# Mutating an antibody Fv against a Bacillota DUF2513 protein

The starting design was an antibody Fv, modelled with its heavy and light chain loops spread across strands, loops and a helix of a DUF2513 domain-containing protein from Bacillota.

Target sequence, possibly one domain of the protein: MKLNNDCVRDILLTLEEICTYDSSFSYDMDNDKPHLLTPYTHDEILYHVNQCRMANLIIDVHFYDGGDSFDIGDLSPSGHQYLANIRSDKIWNKTKKVASEIGVNSLSAMTQISTQIISSIIKSHFGLA

Starting Fv: VH: QVQLQQSGPGLVKPSGTLSLTCAVSGASISDSDYWSWVRQSPGRGLEWIGGIERGGFIFYSPSLKSRVTMSVDQPKNQFSLHLTSVTAADTAVYYCAREYKKEEYWGQGTLVTVSS VL: DIQLTQSPSSLSVSVGDRVTITCRASQAIKKFLAWYQQKPGKAPKLLLYAANTLQSGVPSRFSGSGSGTDFTLTISSLQPEDFATYYCQHYGEGYFFGGGTKVEIK

The two are predicted to dock like this:
């Protein structure tokens, strides 16, 4: 399945909204989806949860019932950092545009691009670039 | 009815390789969510060795990962454990386990003794 | 690694007694805790997962509670078939078992 970066971002936003010291995210395909995940099919959510895990953006992931349900414990520290970079629609849209222009579509590339966009904004704010 | 049948040698020499196989009957191995190996000894109790998720992602216990490999043989409907460089501390009853639809299925257990 | 400490290590009890077993995690694990029952010569059997979710086919006299670091398994009225060893397990980035609690006939 082709990586859908919007699905990844919406998964991370959902975790930030739900996960606390004592709570985790539980998903079941037979229940109502969280509001940010309604645009995505079950297969798309499952695929991108696994992509987030392999990229170390989320922790304590467990799949049940052939993937019909799963648990996610929380964002990782790297997941929090990436989400902080891309939470803003302005930065997110610019990150996707840059990735498209250079022809890359990987989570590591998106992380690097978003970091460079933030660095560039910081330099411009202080008159360094 | 789903059954897990374990096989492999019950006696292994020190520094040798422990090799166990778990055969699944009554279900396809490709339908499972998770396969794992667990061992039990009087000194350490129950200890998870590692597991294989649906889709082939493999996890190993940090304390054993340098010596352990696991694999799935879909045509034979089996999954296997290999533990290298064994010592007397690896003497235990070894169990295979399978998860499907939040149900767990366990093998009968195999006592493996590491002795010269 | 996460360490799970069970208490007590053993119990001598009678049929009909209320049994409470505790499990303490070395760090917060939310509700990623399972309880297993094991009888001599048999493989472990899953009783509860997610701290308090009863496995299919497990009698309602078994219940679990807790979140974070402190968890309990309760048997409301012990039956003859409940004499066994009980283990807690955390299932997170790795899988870790407690030391077990042996429940014996008094």
């Amino acid at each position: 399945m082709k990586l859908n970066n919007d699905c990844v971002r919406d998964i991370l936003l959902t975790l930030e909204e739900i996960c606390t010291y004592d709570s985790s995210f539980s998903y079941d395909m037979d229940n109502d989806k969280p509001h940010l995940l309604t645009p995505y099919t079950h297969d798309e959510i499952l695929y991108h949860v696994n992509q987030c895990r392999m990229a170390n953006l989320i922790i304590d992931v467990h799949f049940y019932d052939g993937g019909d349900s799963f648990d996610i414990g929380d964002l990782s520290p790297s997941g929090h950092q990436y989400l902080a970079n891309i939470r803003s629609d302005k930065i997110w849209n610019k990150t996707k545009k840059v990735a498209s222009e250079i022809g890359v579509n990987s989570l590591s590339a998106m992380t690097q691009i978003s970091t460079q966009i933030i660095s560039s904004i910081i330099k411009s704010h202080f008159g360094l670039a | 009815q789903v059954q897990l049948q374990q096989s492999g040698p019950g006696l292994v020499k020190p520094s040798g390789t422990l090799s166990l196989t778990c055969a699944v009957s009554g279900a396809s191995i490709s339908d499972s969510d998770y396969w794992s190996w667990v061992r039990q000894s009087p000194g350490r109790g129950l200890e998870w060795i590692g597991g294989i998720e649906r889709g082939g992602f493999i996890f190993y216990s940090p304390s054993l990962k340098s010596r352990v490999t696991m694999s799935v043989d879909q045509p034979k409907n089996q999954f296997s454990l290999h533990l290298t460089s064994v010592t007397a501390a690896d003497t235990a009853v070894y169990y295979c386990a399978r998860e499907y639809k939040k149900e767990e299925y366990w093998g009968q257990g195999t006592l493996v003794t590491v002795s010269s | 690694d996460i360490q799970l400490t069970q208490s007590p290590s053993s119990l001598s009890v009678s049929v009909g007694d209320r049994v409470t077993i505790t499990c303490r995690a070395s760090q917060a694990i939310k509700k990623f805790l399972a309880w297993y029952q094991q009888k001599p010569g048999k493989a472990p059997k899953l009783l509860l997962y997610a701290a308090n979710t009863l496995q299919s086919g497990v009698p309602s006299r078994f219940s679990g509670s807790g979140s974070g670091t402190d968890f309990t398994l309760t048997i409301s009225s012990l039956q003859p078939e409940d004499f066994a060893t009980y283990y807690c397990q955390h299932y997170g980035e790795g899988y870790f078992f407690g030391g077990g609690t042996k429940v014996e006939i008094k």

All structures and effects described here came from structure prediction, and no binding was measured. H: and L: mark the antibody's chains, unprefixed residues belong to the target, and numbering is sequential along each chain.

On the heavy side, H:D33, H:R54, H:K101 and H:K102 gathered around Y64, D65 and G66, while H:E53 formed a salt bridge with R53. On the light side, L:K30 reached between target loops to D74, L:A28 touched Y21, and L:F32 lay against S24, D60, D71 and G73. CDR-L3 ran alongside I59, D60 and H62.

Each mutant was built on and compared with the current lead, initially this Fv.

## L:E93K

L:E93K was predicted to be harmful. The CDR-L3 glutamate had packed on I59 and hydrogen-bonded through its backbone to D60, despite their like charges. Lysine might seem a natural partner for D60, but the mutant had no reliable pose, so the contacts could not explain the loss.

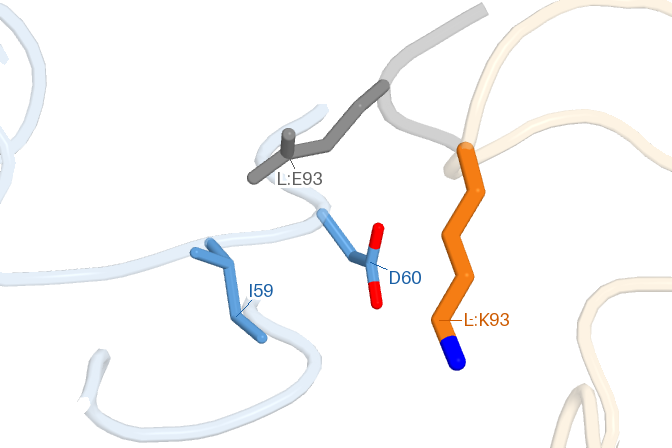
L:E93K near I59 and D60, with the old side chain gray, the new one orange and target residues blue. In every panel, a dashed line is a polar contact in that particular model; the text counts only contacts that most of the models share.

## L:K30R and L:E93R

Together, L:K30R and L:E93R ranked far worse, and the complex could not be placed with confidence. In CDR-L1, L:K30 had donated hydrogen bonds to the backbone of T20, S23 and G73 while pairing with D74. Arginine's broad, flat tip may not fit a site arranged around a compact ammonium group. However, a positive charge at L:93 had already been unfavorable alone, so the blame could not be divided.

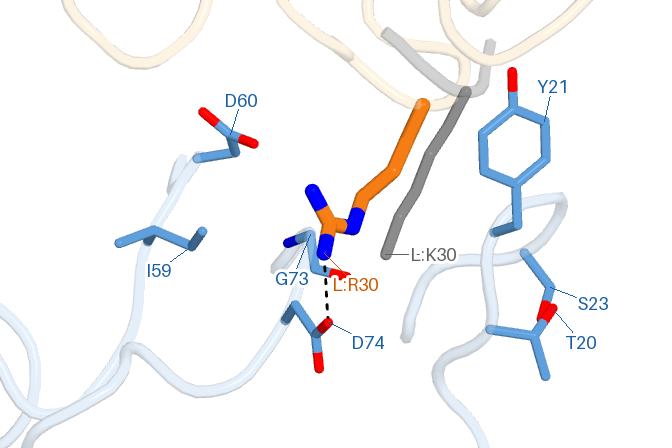
L:K30R with T20, S23, G73 and D74 among the target residues shown.

## H:G55S and H:K102R

The combination of H:G55S and H:K102R was a predicted gain and became the current lead. In CDR-H3, lysine had only packed on Y64. Arginine kept that contact and added a salt bridge with D65 and a hydrogen bond to S69, plausibly because its guanidinium can donate in several directions. The CDR-H2 serine just grazed R53, where glycine had made no consistent contact. Arginine looked the likelier contributor, though this mutant did not separate them.

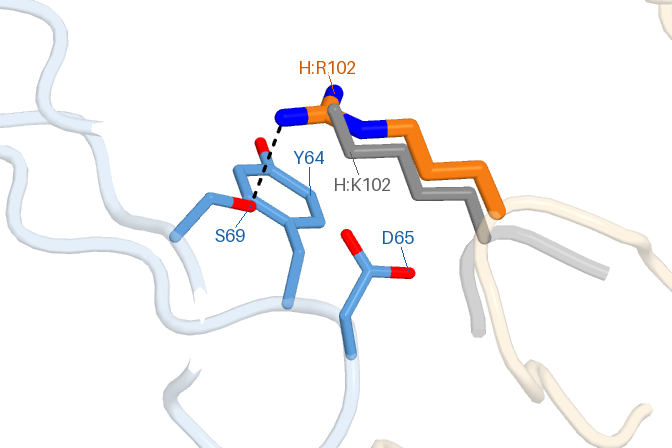
H:K102R beside Y64, D65 and S69.

## H:F57K

H:F57K was predicted to impair binding severely. The CDR-H2 phenylalanine had rested against R53 on the target helix, and without it no dependable pose emerged. An aromatic face suits an arginine neighbor, so lysine probably exchanged useful packing for charge repulsion.

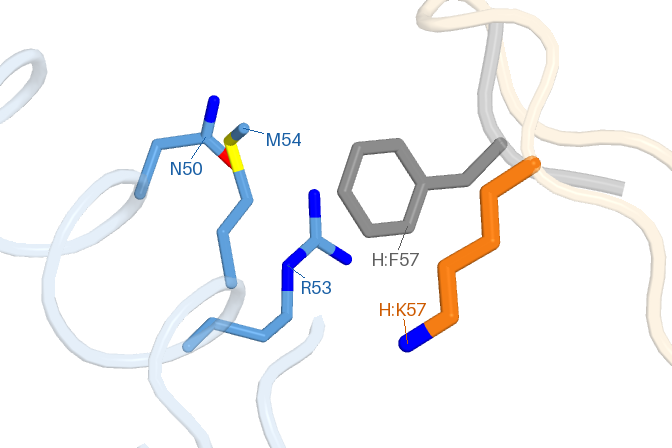
H:F57K near N50, R53 and M54.

## L:Y91S and L:G92P

The mutant carrying L:Y91S and L:G92P was inferior by the score. Serine lost the tyrosine's packing on H62, while proline packed against D60, V61 and H62, more than glycine had managed. H:E99 gained a hydrogen bond to H62, but the backbone bond from L:E93 to D60 disappeared. The extra packing apparently did not repay the lost ring and backbone contact, though either mutation could have been responsible.

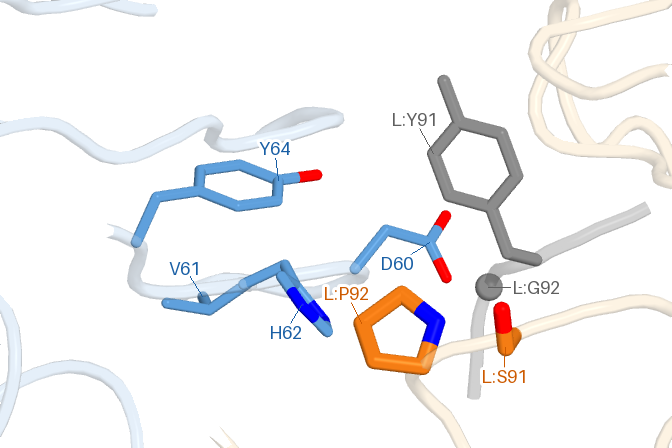
L:G92P and L:Y91S with D60, V61, H62 and Y64.

## H:D33V and L:Y91A

Pairing H:D33V with L:Y91A gave a large predicted loss and left the pose uncertain. In CDR-H1, H:D33 had packed on Y64 and D65 and hydrogen-bonded to the backbone of D65 and G66. A valine side chain cannot make such bonds, and alanine lacks the ring that L:Y91 laid on H62. Both halves of the interface may therefore have suffered.

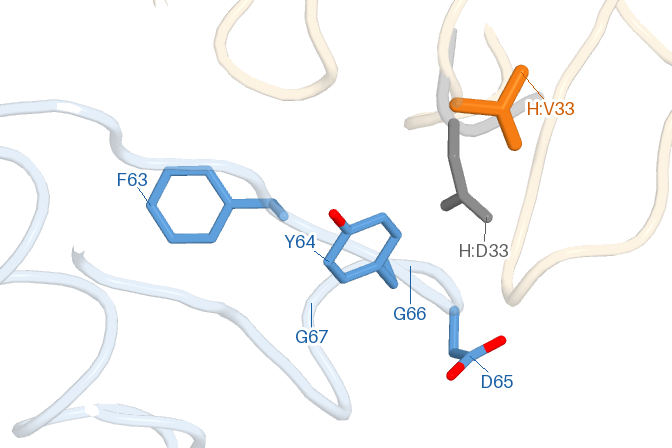
H:D33V, overlaid on the earlier design's pose, near Y64, D65 and G66.

## H:R54L and H:R102K

H:R54L with H:R102K ranked much worse, with no trustworthy placement on the target. H:R54 had packed on G66, and returning H:102 to lysine removed the arginine that engaged D65 and S69. The starting design had held a pose with that lysine, which cast some suspicion on the leucine, but H:R54L was never tested alone.

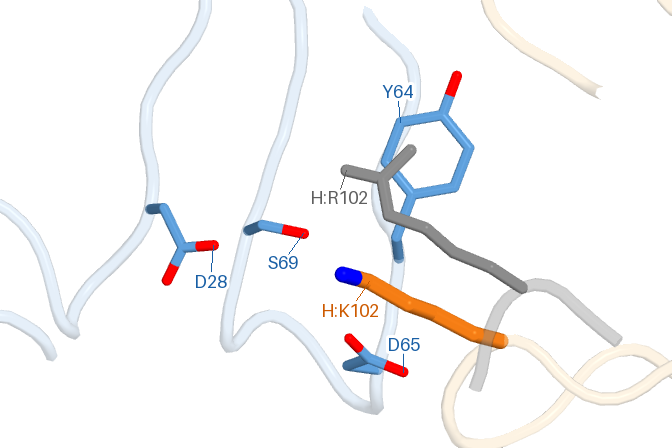
H:R102K with D28, Y64, D65 and S69.

## H:R102M

On its own, H:R102M was predicted to be harmful. Methionine still packed on Y64 but offered neither the salt bridge with D65 nor the hydrogen bond to S69. This suggested that a long side chain did only part of the job, and that arginine's charged tip mattered too.

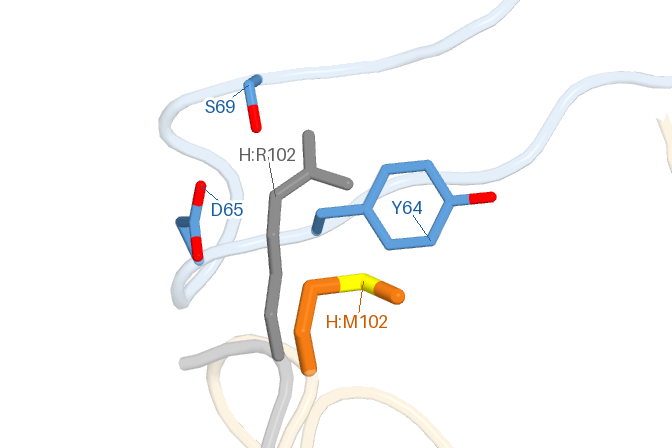
H:R102M next to Y64, D65 and S69.

## L:E93D

L:E93D was superior by the score and was carried forward. Aspartate preserved the hydrogen bonding with D60, involving the backbone of each residue, and packed on I59, which glutamate no longer did in the current lead. The like charges remained close. A shorter acid may simply have fitted this loop more neatly, with backbone geometry counting for more than the nearby charge.

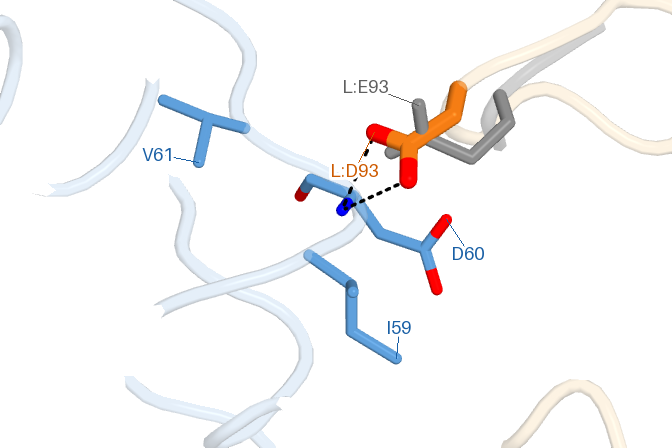
L:E93D alongside I59, D60 and V61.

## L:A28Y and L:G92L

Introducing L:A28Y and L:G92L was predicted to be very harmful, and no convincing pose remained. L:A28 had packed on Y21, while the backbone of L:G92 hydrogen-bonded to H62 in the current lead. Both mutations added bulk where small residues approached the target closely, so crowding at either site was a plausible cause.

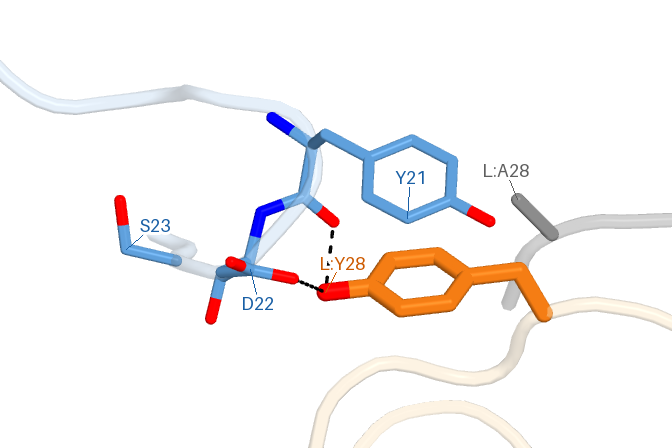
L:A28Y near Y21, D22 and S23.

## H:E99M

H:E99M produced a large predicted loss. The CDR-H3 glutamate had packed on Y64, whereas methionine made no lasting target contact and the pose shifted. H:D33 lost its packing on Y64 and its hydrogen bond to the D65 backbone. New contacts, including those from L:K31 to S26 and D71, did not compensate. The glutamate may have helped position the surrounding loops, a role larger than its direct contact implied.

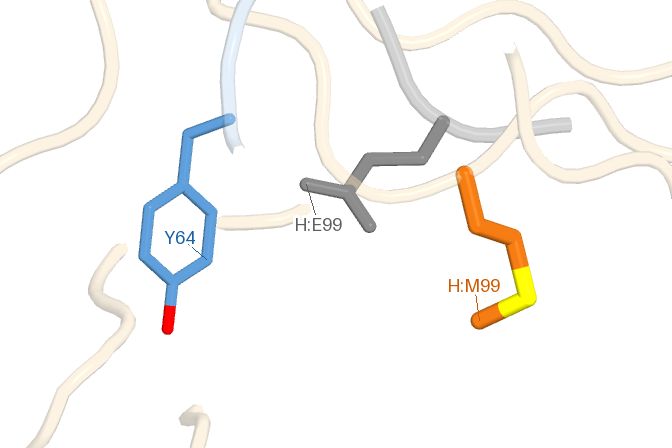
H:E99M beside Y64.

## H:D33Y and L:F32L

The H:D33Y and L:F32L mutant was far inferior by the score. Tyrosine merely packed on G66, giving up aspartate's hold on the target backbone. In CDR-L1, leucine retained D60 but lost S24 and G73. The hydrogen bonds from H:R102 to S69 and L:Y91 to H62 also went, although H:R54 gained one to G66 and H:R102 to Y64. Both replacements seemed to fit less well, with their separate costs unknown.

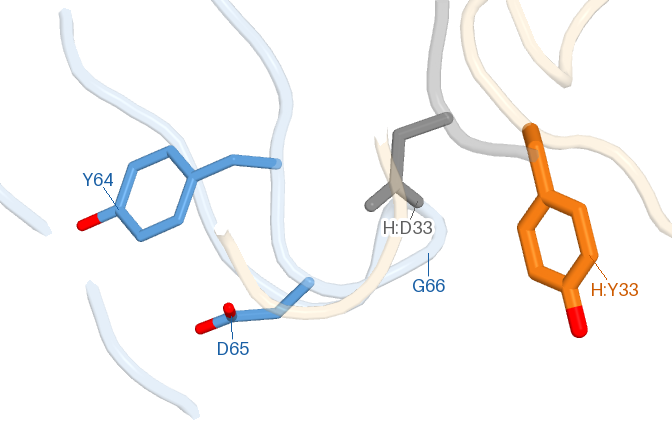
H:D33Y with Y64, D65 and G66.

## H:F57Q and L:K31N

H:F57Q combined with L:K31N ranked worse. Glutamine replaced aromatic packing on R53 with a hydrogen bond, while L:31 traded a glancing contact with D22 for one with S24. Elsewhere, H:D33 gained a bond to the G67 backbone, but H:R102 lost its bond to S69. As with H:F57K, the result fitted a preference for a ring against R53, although the light chain mutation could have contributed.

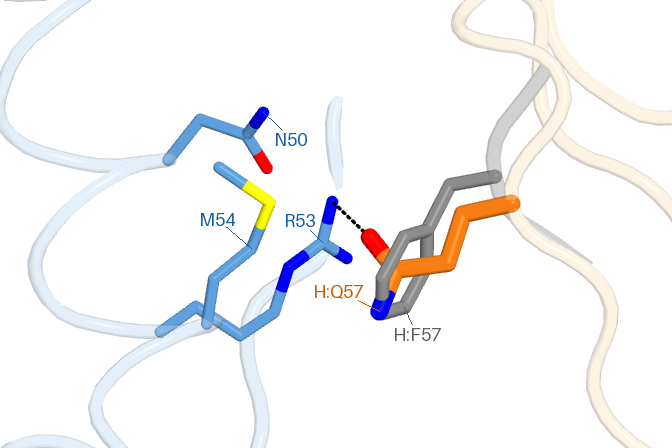
H:F57Q facing N50, R53 and M54.

## H:E53D and H:F59V

H:E53D and H:F59V together were predicted to improve binding, making this mutant the current lead. In CDR-H2, aspartate kept the salt bridge with R53, and valine gave up the phenylalanine's marginal contact with it. H:S55 now hydrogen-bonded to R53, while H:D33 stopped packing on D65. The smaller side chains may have let the loop settle around R53, but neither could be credited alone.

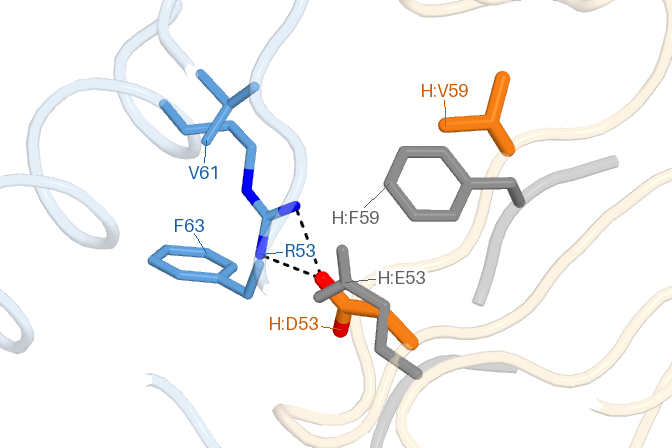
H:E53D and H:F59V with R53, V61 and F63.

## L:F32D and L:D93N

Making L:F32D and L:D93N was predicted to impair binding greatly, and the pose became unreliable. L:F32 had covered S24, D71 and G73, so aspartate removed a broad packing surface and presumably brought negative charge toward D71. Asparagine removed the like-charge pairing of L:93 with D60, but any benefit or cost of that was hidden in the combination.

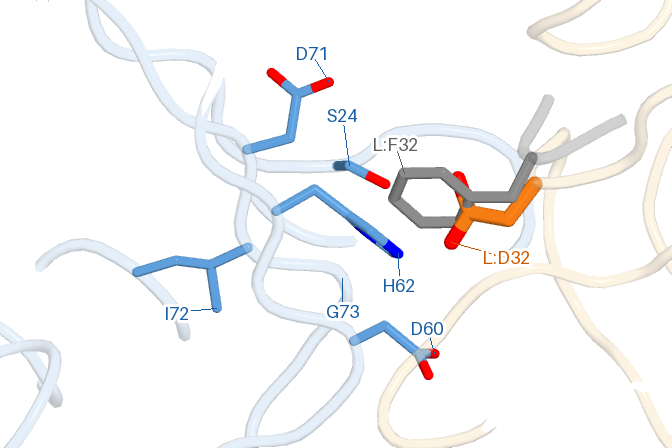
L:F32D near S24, D60, D71 and G73.

## H:R102D

H:R102D came out as a predicted loss. The Y64 packing, D65 salt bridge and S69 hydrogen bond all vanished, leaving an acid close to D65. H:F57 picked up packing on M54, evidently without making up the difference. Like the methionine mutant, this pointed to a preference for a long, positive hydrogen-bond donor.

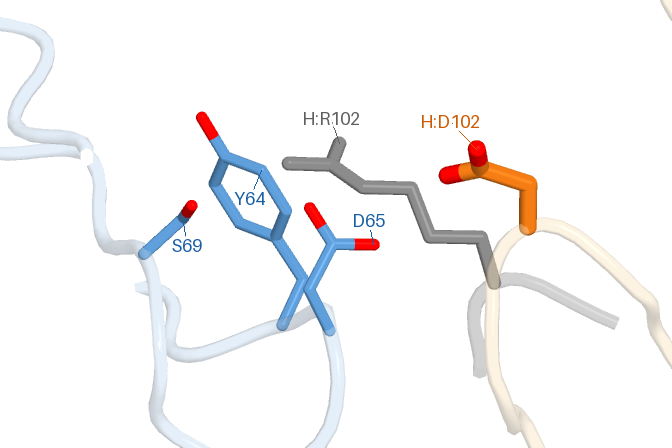
H:R102D by Y64, D65 and S69.

## H:D33G

H:D33G ranked far worse and yielded no credible pose. Glycine removed the side chain that packed on Y64 and bonded to the backbone of D65 and G66, and it may also have loosened CDR-H1. This isolated mutation showed the aspartate mattered to the prediction despite sitting near another acid, consistent with the valine and tyrosine combinations.

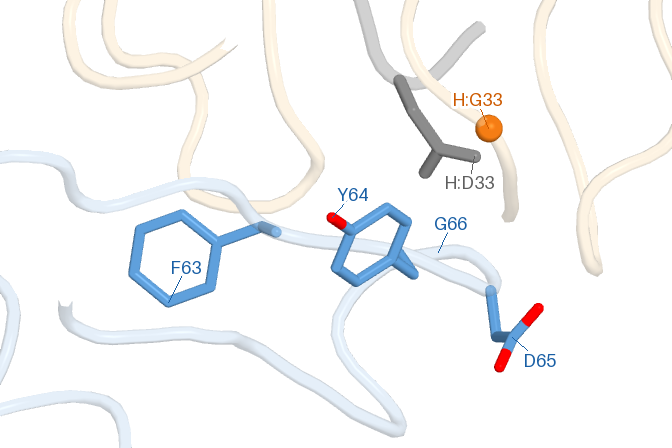
H:D33G with F63, Y64, D65 and G66.

## The final design and what the target favors

The best design carried H:E53D, H:G55S, H:F59V, H:K102R and L:E93D. It ranked far better than the start, with a confidently predicted interface.

Final Fv: VH: QVQLQQSGPGLVKPSGTLSLTCAVSGASISDSDYWSWVRQSPGRGLEWIGGIDRSGFIVYSPSLKSRVTMSVDQPKNQFSLHLTSVTAADTAVYYCAREYKREEYWGQGTLVTVSS VL: DIQLTQSPSSLSVSVGDRVTITCRASQAIKKFLAWYQQKPGKAPKLLLYAANTLQSGVPSRFSGSGSGTDFTLTISSLQPEDFATYYCQHYGDGYFFGGGTKVEIK

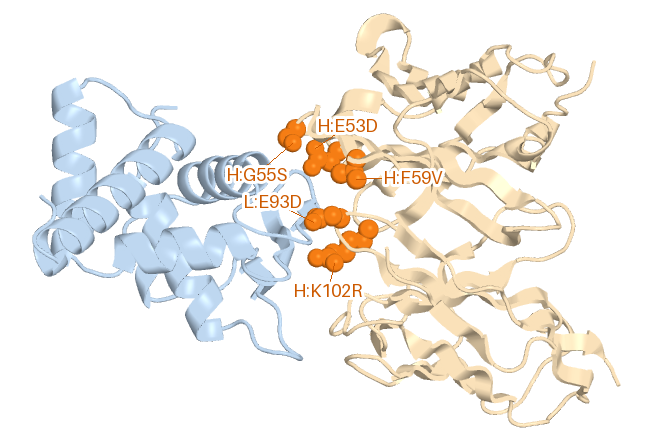
The whole final complex, with the target pale blue, the binder pale orange and side chains that differ from the start as orange spheres.

Around Y64, D65, G66 and S69, the predictions favored aspartate at H:33 to grip the backbone, arginine at H:102 to combine packing with polar contacts, and glutamate at H:99, apparently to support the pose. At R53 they favored an aromatic H:57, with the acid H:D53 and the small polar H:S55 alongside. Single mutants supported H:33, H:57, H:99 and H:102 directly.

On the light chain, the clearest preference was for a short acid at L:93, beside I59 and D60. The predictions also favored keeping lysine at L:30, aromatic rings at L:32 and L:91, and small residues at L:28 and L:92, although that evidence came only from paired mutations, as it did for H:R54.

The changes to avoid were removing those rings, adding bulk at close approaches, replacing polar anchors with hydrophobic residues, and choosing by charge alone. H:D33 and L:D93 both sat near target acids yet outranked the alternatives tried, probably because their hydrogen bonds to the target backbone outweighed the repulsion.